# Antibody substitutions against an FeS cluster biogenesis protein

The target is an FeS cluster biogenesis domain-containing protein from Actinomycetota. Its site spans the end of a helix, nearby loops and strands, and mixes acidic side chains with small nonpolar patches.

Target sequence: MDTDTAVLTVTPKAARKAHALAEKEGRPDAALRLRVVAGGCSGFSYELSFTDAPEPDDHVIEVEGFRVLVDPRSAPIVRGSTLEFNDALLGGGLKVLNPQATHECACGESFSI

Starting antibody Fv: VH: QVQLVQSGGGVVQPGRSLKLSCLASGYGVIKGSINWVKQRPGRGLEWIGRIATKKGNTHYNQDFKDRFTISRDKSKNTLYLQMNSLRPEDTAVYYCARSYKQRLQDWGQGTLVTVSS VL: DIQMTQSPSTLSASVGDRVTITCKASENIYSFLSWYQQKPGKAPKLLIYGASKLQTGVPSRFSGSGSGTDFTLTISSLQPDDFATYYCGQSYKPPLTFGQGTKVEVK

Numbering runs sequentially along each chain. Binder residues are marked VH or VL, and the parent is the best design so far. All structures here are modeled, so every effect on binding is a prediction.

## Design 1: VH N57→I

VH N57, in CDR-H2, rests against target G26. What does a branched hydrocarbon do here?

Result: Predicted binding is essentially unchanged, and the parent stays. Isoleucine also rests on G26, suggesting that this contact does not need an amide.

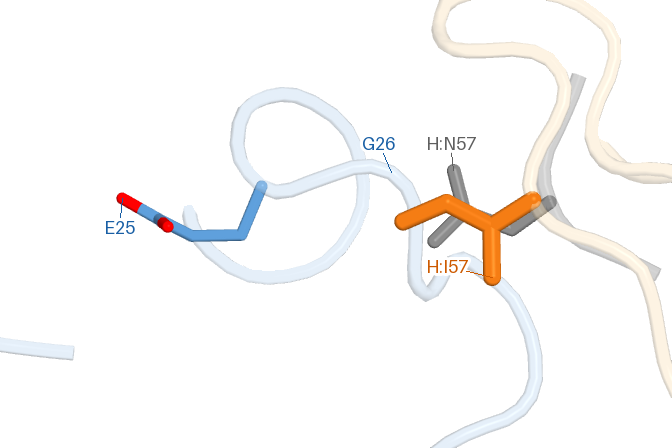
VH N57→I beside target E25 and G26, with the old side chain gray, the new one orange and target residues blue. Each close-up shows one of several predicted models, with close polar atoms joined by dashes; only those that persist from model to model count as bonds in the text.

## Design 2: VL Y30→R

VL Y30, in CDR-L1, touches target V60 and hydrogen-bonds to the backbone of target D58. How does arginine compare?

Result: This is a predicted gain, and it becomes the parent. Arginine keeps both contacts, while VH K101 gains target E64 and G65 and VL Y92 loses target V60. Positive charge may suit this acidic neighborhood.

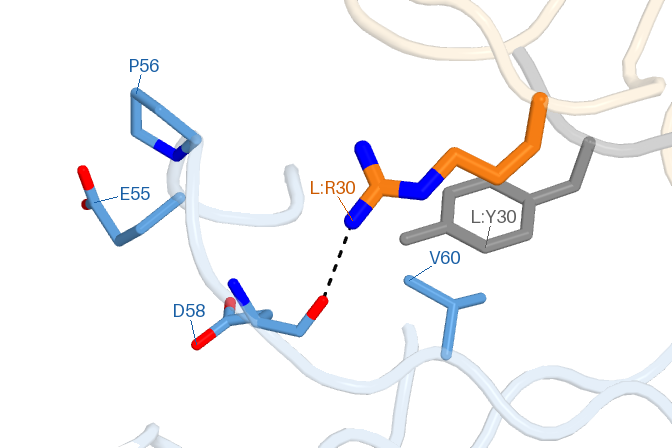
VL Y30→R with target E55, P56, D58 and V60.

## Design 3: VH Y100→E and VL F32→L

VH Y100, in CDR-H3, touches target H19, and VL F32, in CDR-L1, lies against target V60, E62 and R67. What happens when both rings are replaced?

Result: A large predicted loss follows, with no reliable binding arrangement. Lost aromatic surface or added negative charge could be responsible, but the substitutions cannot be separated.

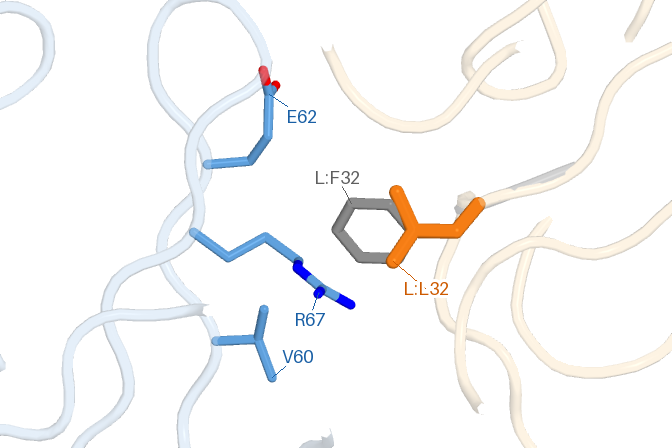
VL F32→L, overlaid on the parent's pose, with target V60, E62 and R67.

## Design 4: VH G32→M

The backbone of VH G32, in CDR-H1, hydrogen-bonds to target E23. What does adding a side chain do?

Result: The design is predicted to bind much more weakly. Methionine only grazes target P28, the hydrogen bond disappears, and VH K31, N57 and Y100 lose contacts. Glycine probably permits a close approach that a side chain obstructs.

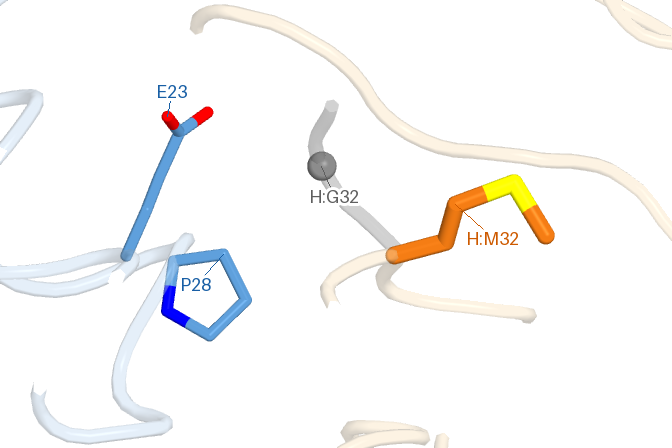
VH G32→M with target E23 and P28.

## Design 5: VH A52→S

VH A52, in CDR-H2, sits against target P28. How much does one hydroxyl matter?

Result: The predicted loss is large, and the model finds no dependable placement. A polar group may be costly against proline's nonpolar ring, though no contacts are available to confirm this.

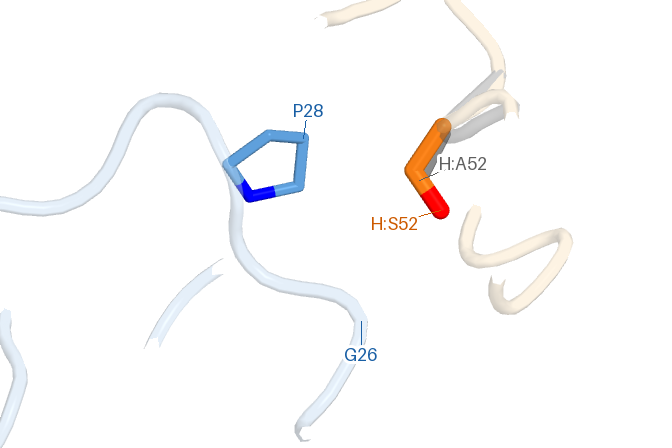
VH A52→S, overlaid on the parent's pose, with target G26 and P28.

## Design 6: VH Q102→L

In the parent, VH Q102 of CDR-H3 only brushes target D29, G65 and R67. How does leucine fare?

Result: It is predicted to bind more tightly and is carried forward. Leucine settles against target R67, plausibly using the hydrocarbon portion of that long side chain.

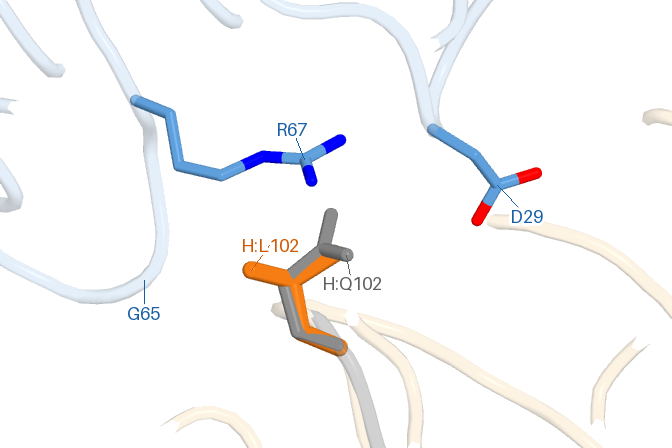
VH Q102→L with target D29, G65 and R67.

## Design 7: VH S33→L

VH S33, in CDR-H1, hydrogen-bonds to target D29. What comes of trading its hydroxyl for nonpolar bulk?

Result: The trade brings a large predicted loss. Leucine touches target P28 and D29, and VH H59 reaches target D52. However, serine's hydrogen bond is gone, as are the bond from VH G32 to target E23 and the salt bridge from VL K53 to target E62. Extra packing apparently cannot repay these.

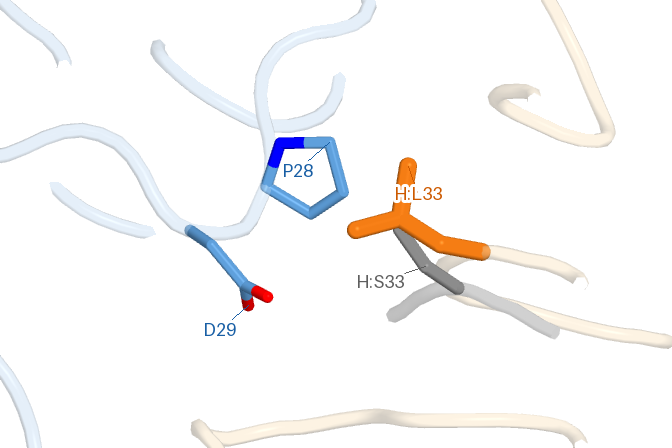
VH S33→L with target P28 and D29.

## Design 8: VH T53→I and VH Y100→W

VH T53, in CDR-H2, has no steady target contact, while VH Y100 touches target H19. What do isoleucine and a larger ring bring?

Result: A predicted gain carries both into the new parent. VH W100 spans target H19, E23 and P28, while VH I53 still has no steady contact. VH H59 gains target D52, and VH S99 hydrogen-bonds to target D29. The broader ring is a plausible contributor, but neither substitution is tested alone.

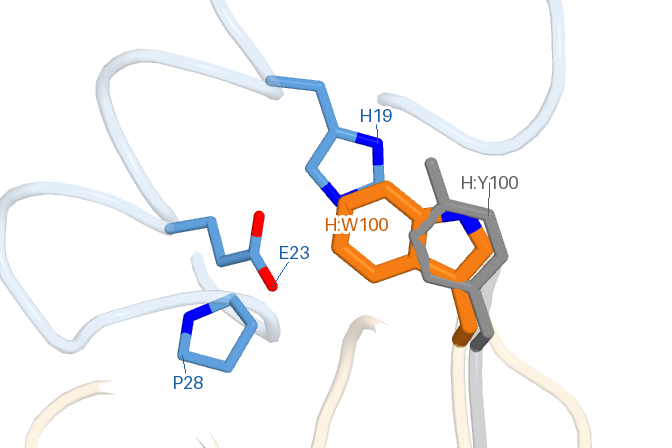
VH Y100→W with target H19, E23 and P28.

## Design 9: VH W100→Y and VH L102→K

VH W100 covers target H19, E23 and P28, and VH L102 lies against target G65 and R67. How do tyrosine and lysine compare?

Result: The pair is predicted to bind far more weakly, with no convincing placement. Earlier parents accommodate tyrosine, so suspicion falls on lysine's charge beside target R67, although its effect is not isolated.

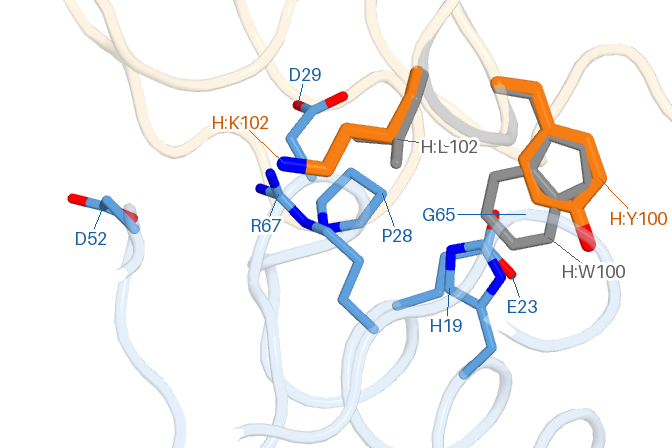
VH W100→Y and L102→K, overlaid on the parent's pose, with target H19, E23, P28, D29, D52, G65 and R67.

## Design 10: VH S33→R

VH S33 hydrogen-bonds to the acidic target D29. What if it becomes positively charged?

Result: The predicted loss is severe, and no reliable complex emerges. Despite its complementary charge, arginine may be too large for this position.

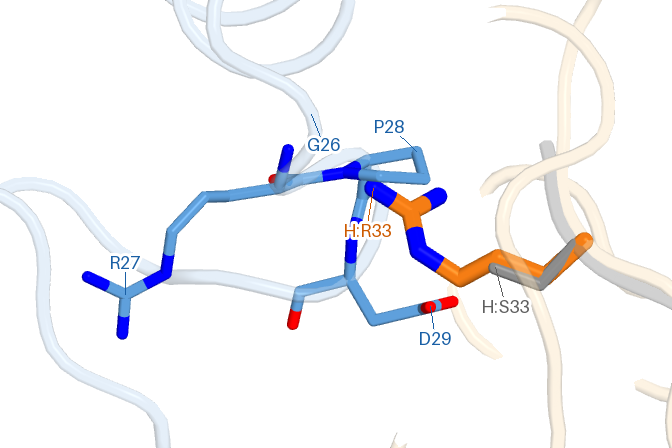
VH S33→R, overlaid on the parent's pose, with target G26, R27, P28 and D29.

## Design 11: VH G32→K

VH G32 meets target E23 through its backbone. How does lysine behave beside that acid?

Result: This design is predicted to bind much more weakly. Lysine forms a salt bridge with E23, but the antibody shifts, separating VH N57, S99 and W100 from target G26, D29 and H19, respectively. The new ion pair seems to cost the surrounding fit.

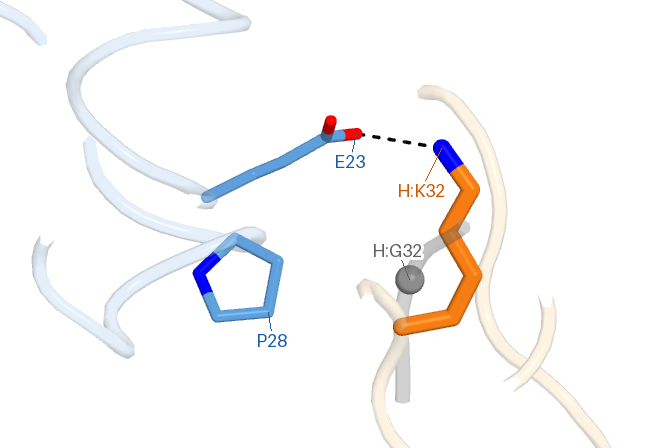
VH G32→K with target E23 and P28.

## Design 12: VH G32→S and VH R50→G

VH G32 bonds to target E23, and VH R50, in CDR-H2, packs against target D29 and forms a salt bridge with it. What follows when one grows and the other shrinks?

Result: Together they give a large predicted loss. Serine merely skims target P28, and glycine makes no lasting contact. VH K55, H59 and K101 find new interactions, but VH W100 leaves target E23 and P28, and VH N57 leaves target G26. Either substitution could be responsible.

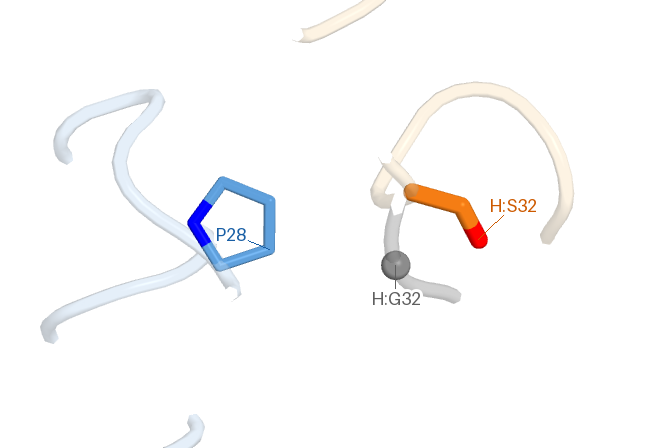
VH G32→S with target P28.

## Design 13: VH R50→N

VH R50 pairs its charge with target D29. What does a shorter, neutral side chain do alone?

Result: Again the predicted loss is large. Asparagine hydrogen-bonds to D29, but the salt bridge disappears, along with contacts from VH H59, S99 and K101. Arginine's charge and reach both seem to matter.

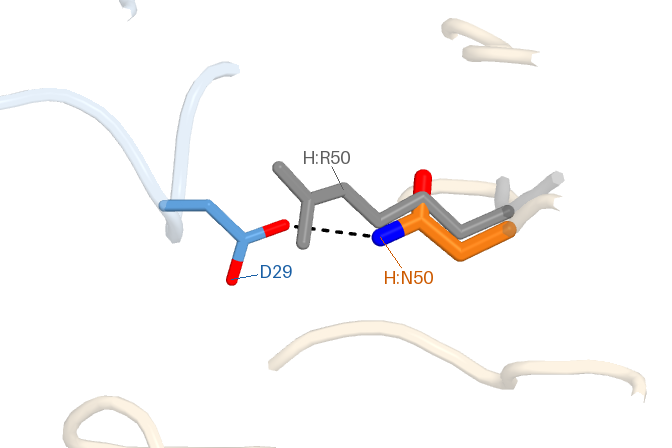
VH R50→N with target D29.

## Design 14: VH K101→L

VH K101, in CDR-H3, lies against target E64 and G65. How does leucine serve here?

Result: It is predicted to bind more weakly. Leucine contacts target H19 instead, and VH L102 gains target D29. VH W100 loses target P28, while hydrogen bonds from VH G32 to target E23 and from VL R30 to the target P56 backbone disappear. Lysine near the acidic E64 may help position the loop.

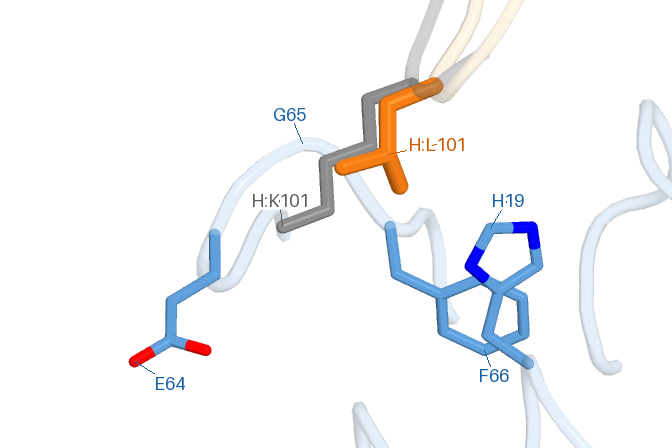
VH K101→L with target H19, E64, G65 and F66.

## Design 15: VH S33→E

VH S33 offers its hydroxyl to target D29. What happens with a carboxylate instead?

Result: The predicted loss is large, with no trustworthy binding arrangement. Glutamate probably repels D29 and, like leucine and arginine, may crowd a space suited to serine.

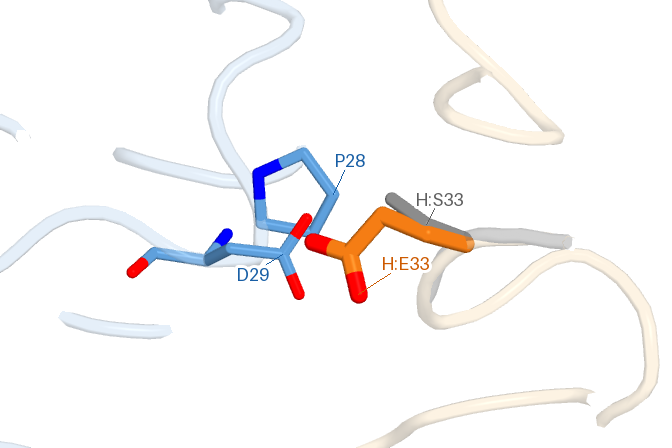
VH S33→E, overlaid on the parent's pose, with target P28 and D29.

## The final design

Design 8 is the best overall, combining VL Y30→R with VH T53→I, Y100→W and Q102→L. Its interface is modeled with confidence, and it is predicted to bind much more tightly than the starting antibody.

Final sequences: VH: QVQLVQSGGGVVQPGRSLKLSCLASGYGVIKGSINWVKQRPGRGLEWIGRIAIKKGNTHYNQDFKDRFTISRDKSKNTLYLQMNSLRPEDTAVYYCARSWKLRLQDWGQGTLVTVSS VL: DIQMTQSPSTLSASVGDRVTITCKASENIRSFLSWYQQKPGKAPKLLIYGASKLQTGVPSRFSGSGSGTDFTLTISSLQPDDFATYYCGQSYKPPLTFGQGTKVEVK

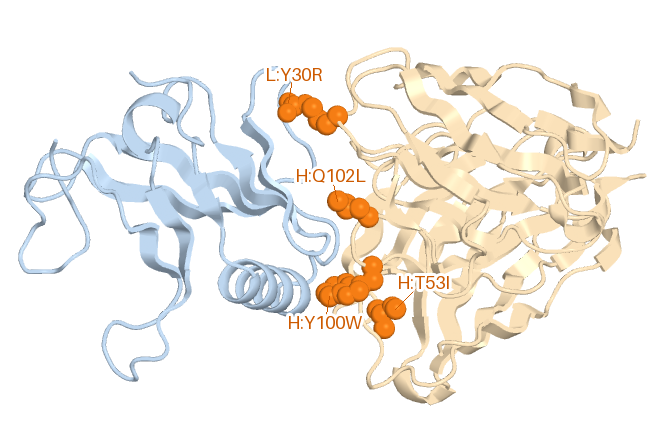
The final complex, with the target pale blue, the binder pale orange and side chains that differ from the start as orange spheres.

## What this target wants

Around target D29, the predictions favor the long, positive VH R50 and the small hydroxyl of VH S33, joined by VH S99. They favor glycine at VH 32 beside target E23 and the small, nonpolar VH A52 against target P28. VH W100 spreads a broad ring over target H19, E23 and P28, though its benefit is seen only alongside VH I53.

Across the rest of the site, the predictions favor VH K101 near target E64, nonpolar VH L102 against target R67, and VL R30 by the backbone of target P56 and D58. VL F32 covers target V60, E62 and R67, while VH 57 accepts asparagine or isoleucine.

The models argue against enlarging VH 32 or 33, adding a hydroxyl at VH 52, or removing the positive side chains at VH 50 and 101. Here, a new contact brings no predicted gain when the surrounding fit gives way.